User: How can an antibody grip helices and loops where greasy side chains lie among charged ones? The target is a nucleotidyltransferase domain-containing protein from the TACK group.

Target: MDEATLVDLIKGTLEDWRKFFEDPLKYARLIKQVVCGFDPEARVILFGSAAKGLLKPSSDIDVLVVTSLAEDLHSRVKLRIKVKEALGHVTPIELHVVTPREFQEWYSRFLDVYVEV

Starting antibody Fv: VH: DVQLQESGPSLVKPSQTLSLTCSVTGDSVSLGAWSWIRKFPGNRLEYMGYVSSSGSTYYNPSLKSRISITRDTSKNQYYLDLNSVTTEDTATYYCANNALFYWGQGTLVTVSA VL: DIVLTQSPATLSVTPGNSVSLSCRASQSVLVVLHWYQQKSHESPRLLIKFAKVRDSGIPSRFSGSGSGTDFTLSINSVETEDFGMYFCQQNNLGKYTFGGGTKLEIK

The predicted pose of the binder on its target:
Amino acid sequence: MDEATLVDLIKGTLEDWRKFFEDPLKYARLIKQVVCGFDPEARVILFGSAAKGLLKPSSDIDVLVVTSLAEDLHSRVKLRIKVKEALGHVTPIELHVVTPREFQEWYSRFLDVYVEV
Amino acid sequence: DVQLQESGPSLVKPSQTLSLTCSVTGDSVSLGAWSWIRKFPGNRLEYMGYVSSSGSTYYNPSLKSRISITRDTSKNQYYLDLNSVTTEDTATYYCANNALFYWGQGTLVTVSA
Amino acid sequence: DIVLTQSPATLSVTPGNSVSLSCRASQSVLVVLHWYQQKSHESPRLLIKFAKVRDSGIPSRFSGSGSGTDFTLSINSVETEDFGMYFCQQNNLGKYTFGGGTKLEIK
Repeated sequence: MDEATLVDLIKGTLEDWRKFFEDPLKYARLIKQVVCGFDPEARVILFGSAAKGLLKPSSDIDVLVVTSLAEDLHSRVKLRIKVKEALGHVTPIELHVVTPREFQEWYSRFLDVYVEV
Repeated sequence: DVQLQESGPSLVKPSQTLSLTCSVTGDSVSLGAWSWIRKFPGNRLEYMGYVSSSGSTYYNPSLKSRISITRDTSKNQYYLDLNSVTTEDTATYYCANNALFYWGQGTLVTVSA
Repeated sequence: DIVLTQSPATLSVTPGNSVSLSCRASQSVLVVLHWYQQKSHESPRLLIKFAKVRDSGIPSRFSGSGSGTDFTLSINSVETEDFGMYFCQQNNLGKYTFGGGTKLEIK
């Protein structure tokens, strides 16, 4: 694969992902609707560069899912798969699936700017 | 694989309480949420409600004063109680996970004198 | 509450022909709309998740499309086993509604 072909593939990927960078909150809401089908008490939080208004094409879009389903490894994996089915399997979204305890111990201490959906 | 199985009486008299059990295997009733749905003669489906992992419930407003959904995590079961039934409650009752991706086989409950 | 309107109510088709079934939502459900098949004396069978993703084991002749308010289930080259009821269903944060169904029957 020559450099011109690689550049064309990269441009195509960035164009396919434009919708996510233009409105990350829309996709956080979609994630909320998907996960709340399995756990109606789930919380979904947009954080990182997207929440700060500092998104760049090279950035991840960080979305946190807080759910008791994450206490079971099998349930956590199933939930990730369902979210990917709804979003598409290759996206700039970095999905963090944690228990309420993990959220309280780690993420609540390190989150600065965020939007809960 | 997740499997759900309804059990209970197939005949209930008007004004009595319809009580059904859903037995779950392959998943834990203590995780996520668990639902009841019914299908009337004429093929109309009605979502009845769920019970969540915290024990919180949601009930369809059309049923709100008559319905109770509970669970027993030690038996891995959850339950439907529908009070004061009439012939209009004749339907096939299904249990399902709340995403509605896994369904039981259904049980026909007839309400008649 | 979000109302799902399915059309047509009944669709008669000769096996081998293709059909499309419509579901319209009264407000946007994004892509969180699912399609089920129900044959007589059977439980609903999940066909399509999230508007367009076939469930495991569903034949490729079934496909789904749409987002927002307008959704379509397509069946290419209908087989005799495909006759029965088809329902769309949406989830609004645990508050579910079903469409009224489309009956697919032999012409």

Expert: It must cover nonpolar surface while leaving polar groups with partners or water. All structures and binding effects here are computed and would need experimental confirmation. Numbering is sequential along each chain; antibody residues are marked heavy or light, and unmarked ones are the target's.

User: In CDR-L2, light Phe50 packs against Val34, Lys82, Glu85 and Ala86. What is the expected effect of light F50I?

Expert: Much weaker predicted binding, so the start stays. Isoleucine reaches only Ala86, and probably cannot span the patch as a flat ring does.

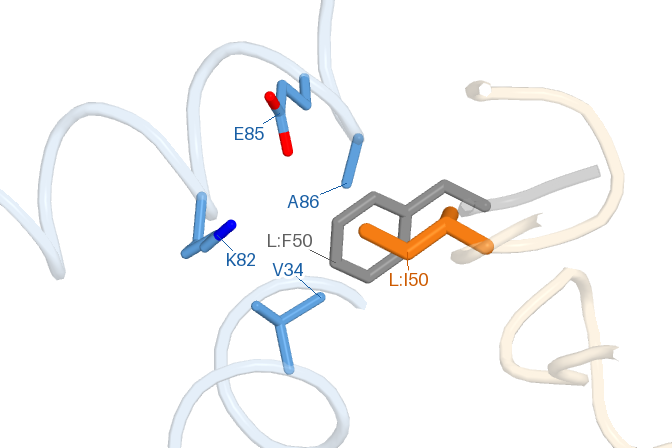
Light F50I beside Val34, Lys82, Glu85 and Ala86, with the old side chain gray, the new orange and target residues blue. These views use one predicted model apiece and draw its polar contacts as dashes; a bond that most other predictions lack is treated as absent in the text.

User: In CDR-H3, heavy Ala99 touches Phe38 and forms a backbone hydrogen bond with Gly37. Does heavy A99F weaken or strengthen association?

Expert: It weakens it greatly in the prediction. The ring touches Val34, Gly37 and Phe38, but the hydrogen bond goes and heavy Phe101 leaves Phe38, suggesting crowding.

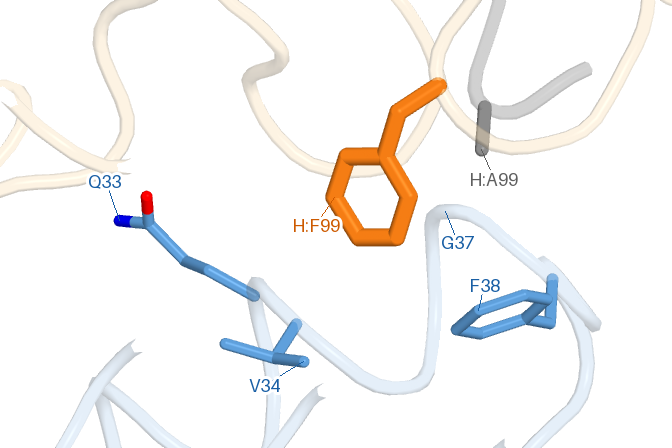
Heavy A99F with Gln33, Val34, Gly37 and Phe38.

User: Heavy Ser54 hydrogen-bonds to Glu41, heavy Asn98 to Gly37's backbone, and light Lys49 pairs with Glu85 near Lys82. Which way does affinity move with heavy S54Y + heavy N98L + light K49R?

Expert: Predicted affinity stays about level, and the start remains. Tyrosine bonds to Asp39 and Ser68, arginine keeps the salt bridge, and leucine has no steady contact. Lost hydrogen bonds to Glu41 and Gly37 may offset the gains.

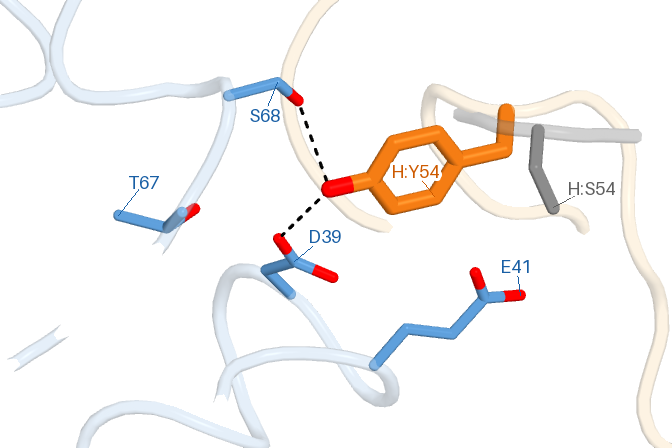
Heavy S54Y with Asp39, Glu41, Thr67 and Ser68.

User: In CDR-H1, heavy Ala33 touches Pro40 and bonds backbone to backbone with Phe38. Does heavy A33N cost anything?

Expert: No, predicted binding improves, making this the best design so far. Asparagine keeps Pro40 but loses the bond, while heavy Asn98 trades its Gly37 bond for packing on Phe38. The contacts do not clearly explain the gain.

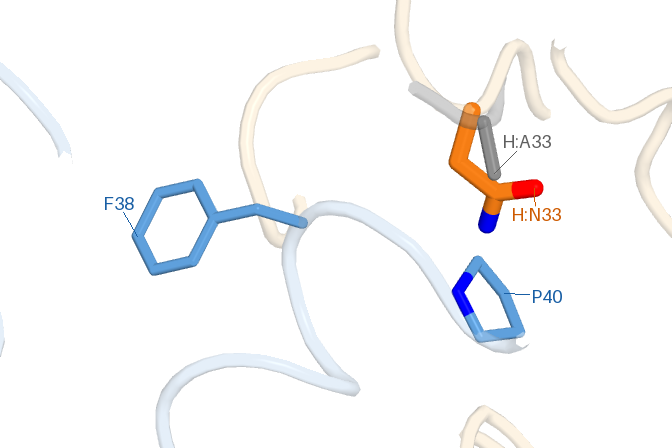
Heavy A33N with Phe38 and Pro40.

User: Heavy Ser30 has no steady contact, heavy Asn98 touches Phe38, and light Asn91 touches Gly37. What should heavy S30G + heavy N98L + light N91T do?

Expert: They are expected to enhance binding, and all carry forward. Threonine grazes Gln33, and the other two make no steady contact. Despite lost hydrogen bonds, the interface may settle better: heavy Asp27 pairs with Lys78, heavy Leu31 reaches Leu69, and heavy Ser52 meets Pro40. No single mutation can take the credit.

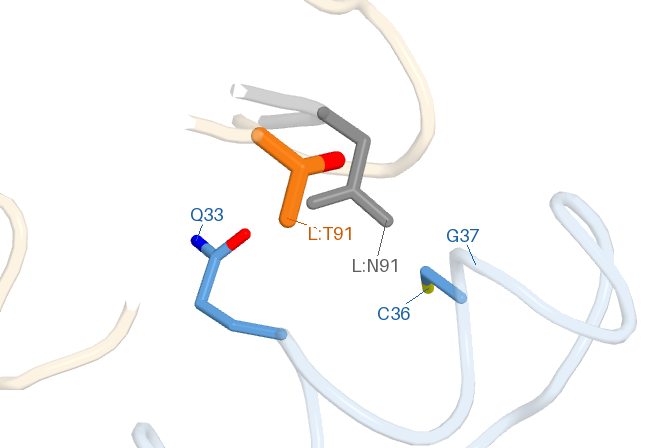
Light N91T with Gln33, Cys36 and Gly37.

User: In CDR-L1, light Leu30 lies against the target's Arg29 and Leu30. Is association stronger or weaker with light L30T?

Expert: Weaker, as modelled, so leucine stays. Threonine only brushes the target's Leu30, and seems too short and polar to cover this helix.

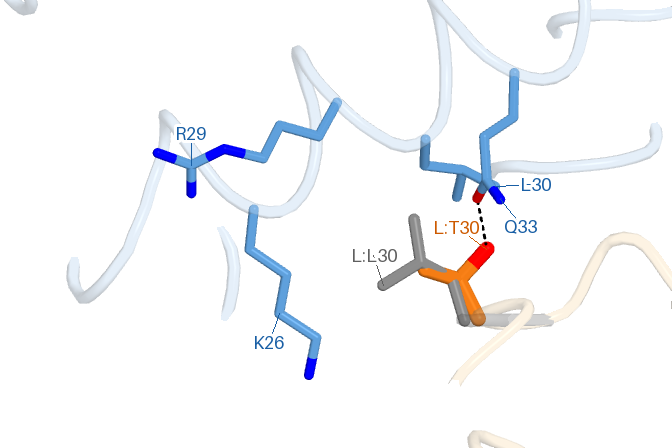
Light L30T with the target's Lys26, Arg29, Leu30 and Gln33.

User: In CDR-L3, light Tyr96 just grazes Gly37. Where does light Y96A take affinity?

Expert: Upward in the prediction, giving a new best design so far. Alanine makes no steady contact. Removing bulk may help the loops settle, though the contacts do not show this.

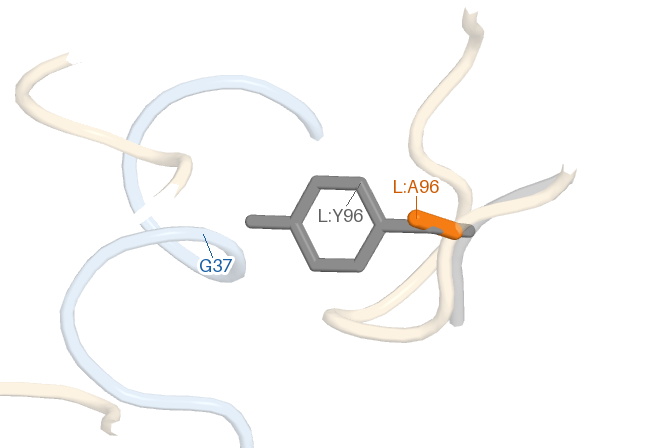
Light Y96A with Gly37.

User: Heavy Tyr50 touches Pro40, heavy Ser54 bonds to Glu41, and light Leu93 touches Lys32 with a backbone bond to Gln33. Is there a cost to heavy Y50L + heavy S54L + light L93M?

Expert: Yes, predicted binding falls, and none is kept. Methionine preserves those contacts and adds Cys36, but heavy Leu50 misses Pro40, and heavy Leu54 and Ser56 make no bond to Glu41. Stripping that carboxylate of partners may contribute.

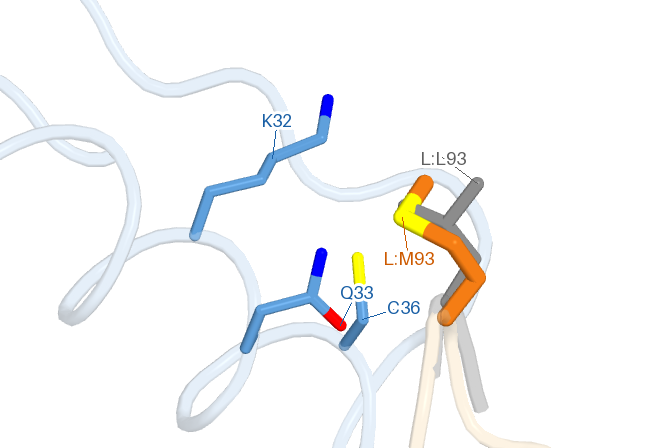
Light L93M with Lys32, Gln33 and Cys36.

User: In CDR-H2, heavy Ser53 lightly touches Asp39, Ser68 and Leu69. What is expected of heavy S53N?

Expert: Little predicted change, so serine stays. Asparagine packs against Asp39 and Leu69 and bonds to Ser68, perhaps only repaying the cost of shedding water.

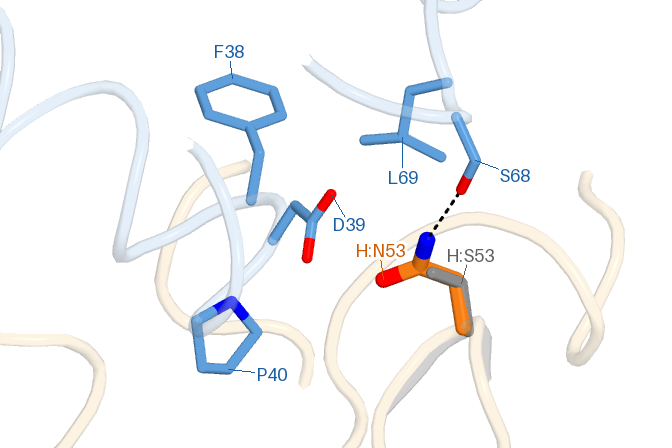
Heavy S53N with Phe38, Asp39, Pro40, Ser68 and Leu69.

User: Heavy Ser52 touches Pro40, heavy Ser53 has those faint contacts, and light Gly94 skims Cys36 and Gly37. Does heavy S52Y + heavy S53H + light G94M strengthen or weaken association?

Expert: It is predicted to weaken it, and the candidate is dropped. Both rings bond to Ser68, and methionine covers Cys36, Gly37 and Pro40. Yet heavy Asn33 leaves Pro40 and light Leu93 loses Lys32 and Gln33, so the combined bulk may displace neighbours.

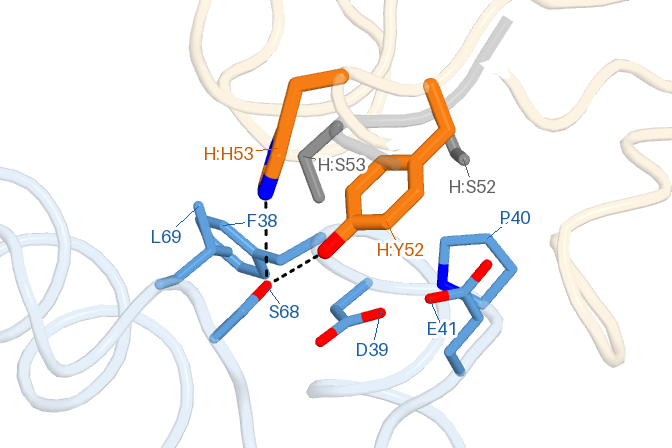
Heavy S52Y + heavy S53H with Phe38, Asp39, Pro40, Glu41, Ser68 and Leu69.

User: Light Phe50 still covers Val34, Lys82, Glu85 and Ala86. Which way does light F50I move affinity in this background?

Expert: Sharply downward, as computed, so phenylalanine stays. Again only Ala86 is reached, and heavy Phe101 also leaves Lys82. The ring may support nearby packing too.

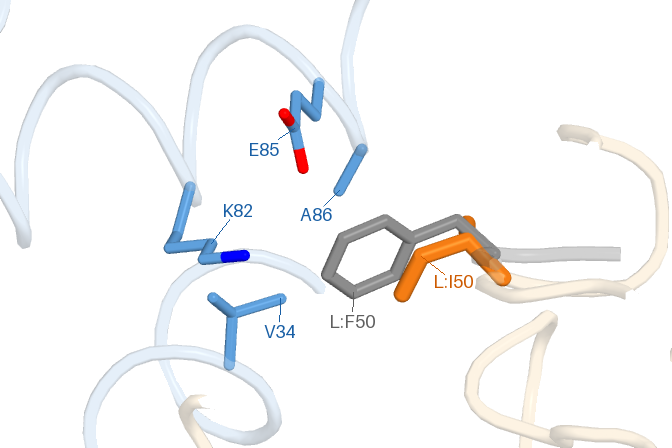
Light F50I with Val34, Lys82, Glu85 and Ala86.

User: Heavy Leu31 rests on Leu69 and Asp72. Does heavy L31N cost binding?

Expert: No, predicted binding roughly holds, though leucine is retained. Asparagine only skims Leu69, Asp72 and Ser75, suggesting that this packing contributes little.

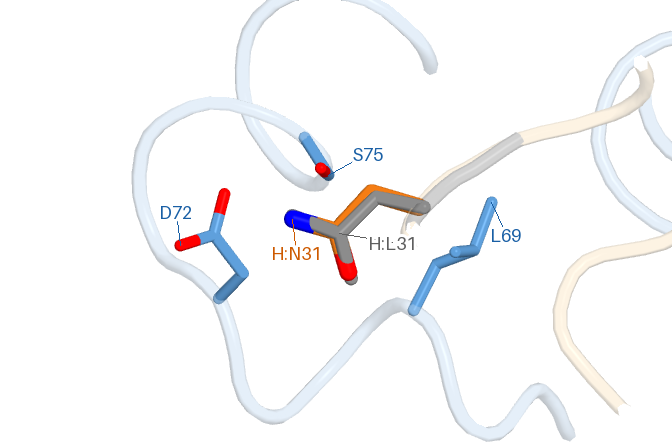
Heavy L31N with Leu69, Asp72 and Ser75.

User: Light Gly94 sits loosely by Cys36 and Gly37. What effect should light G94D have?

Expert: It is expected to diminish binding, so glycine stays. Aspartate touches Pro40 without a charge partner, and heavy Ser56 loses Glu41. As methionine here also belonged to a poorer candidate, space or backbone flexibility may matter.

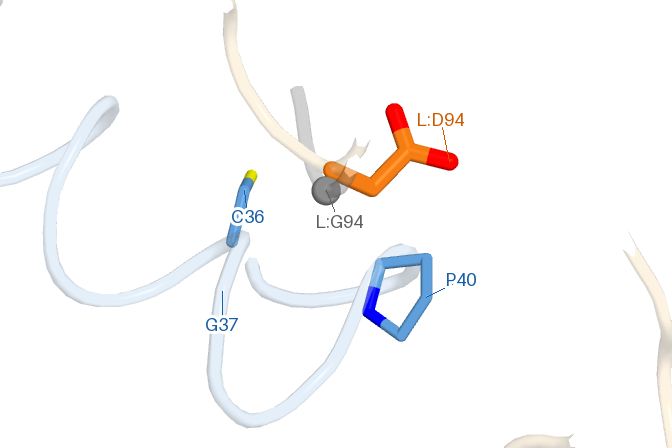
Light G94D with Cys36, Gly37 and Pro40.

User: Heavy Tyr50 touches Pro40, heavy Ala99 touches Gly37 and Phe38, and light Leu93 holds Lys32 and Gln33. Does heavy Y50R + heavy A99P + light L93K tighten or loosen association?

Expert: It loosens it greatly in the model, and none is kept. Arginine and proline retain their positions' contacts, but lysine merely brushes Cys36. Repulsion from Lys32 or a distorted CDR-H3 could contribute; the effects cannot be separated.

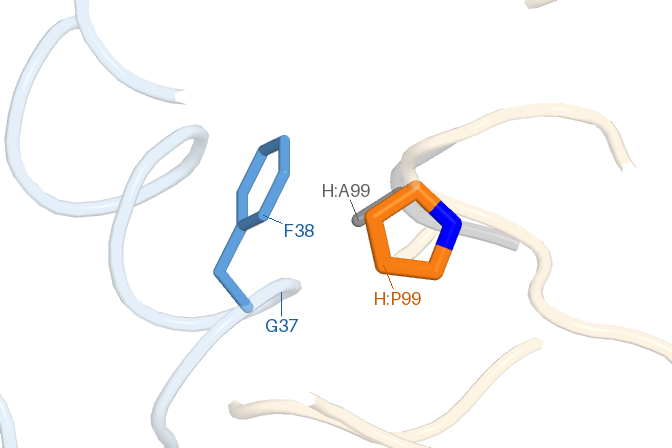
Heavy A99P with Gly37 and Phe38.

User: Light Val31 packs against the target's Leu30. Where does affinity go with light V31T?

Expert: Essentially nowhere in the prediction, and valine stays. Threonine grazes the target's Leu30 and Ala86; its similar shape probably suffices.

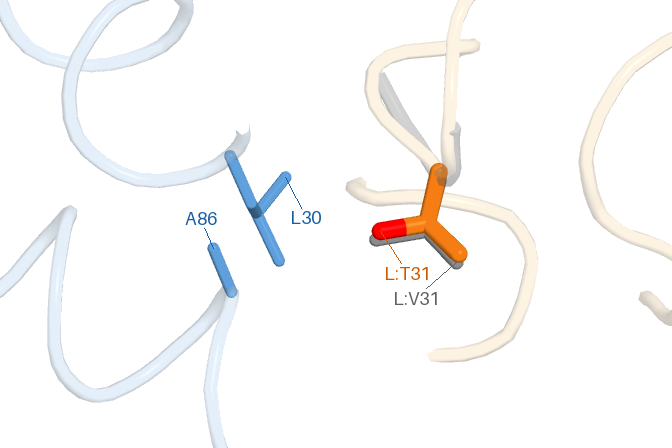
Light V31T with the target's Leu30 and Ala86.

User: Which design is best overall?

Expert: The one carrying heavy S30G + heavy A33N + heavy N98L + light N91T + light Y96A. It is predicted to bind far better than the start, with a confidently modelled interface.

Final design: VH: DVQLQESGPSLVKPSQTLSLTCSVTGDSVGLGNWSWIRKFPGNRLEYMGYVSSSGSTYYNPSLKSRISITRDTSKNQYYLDLNSVTTEDTATYYCANLALFYWGQGTLVTVSA VL: DIVLTQSPATLSVTPGNSVSLSCRASQSVLVVLHWYQQKSHESPRLLIKFAKVRDSGIPSRFSGSGSGTDFTLSINSVETEDFGMYFCQQTNLGKATFGGGTKLEIK

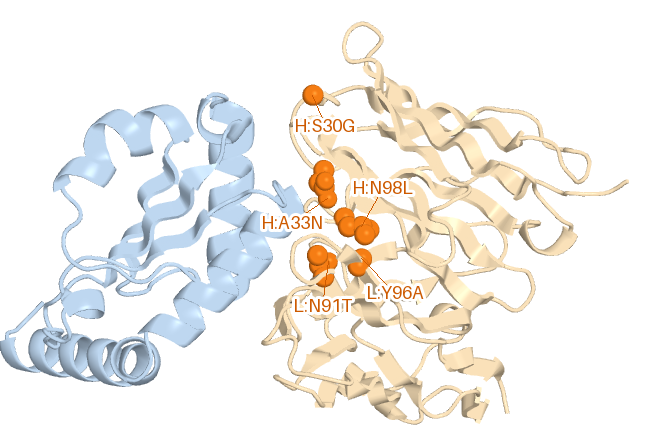
The final complex, with the target pale blue, the antibody pale orange and changed side chains as orange spheres.

User: What does this target want from a binder?

Expert: The predictions favor an aromatic ring at light 50, across Val34, Lys82, Glu85 and Ala86, and leucine at light 30 against the neighbouring helix. Near Gly37 they favor small residues: alanine at heavy 99 and light 96, and glycine at light 94. Asparagine suits heavy 33, beside Pro40.

With less direct evidence, they support heavy Tyr50 on Pro40, light Leu93 on Lys32, hydroxyls at heavy 54 and 56 for Glu41, and salt bridges from heavy Asp27 to Lys78 and light Lys49 to Glu85. Heavy 31, heavy 53 and light 31 tolerate the polar replacements tried.

They argue against trimming light Phe50 or light Leu30, crowding Gly37, placing an acid at light 94, or assuming that more contacts mean a better design.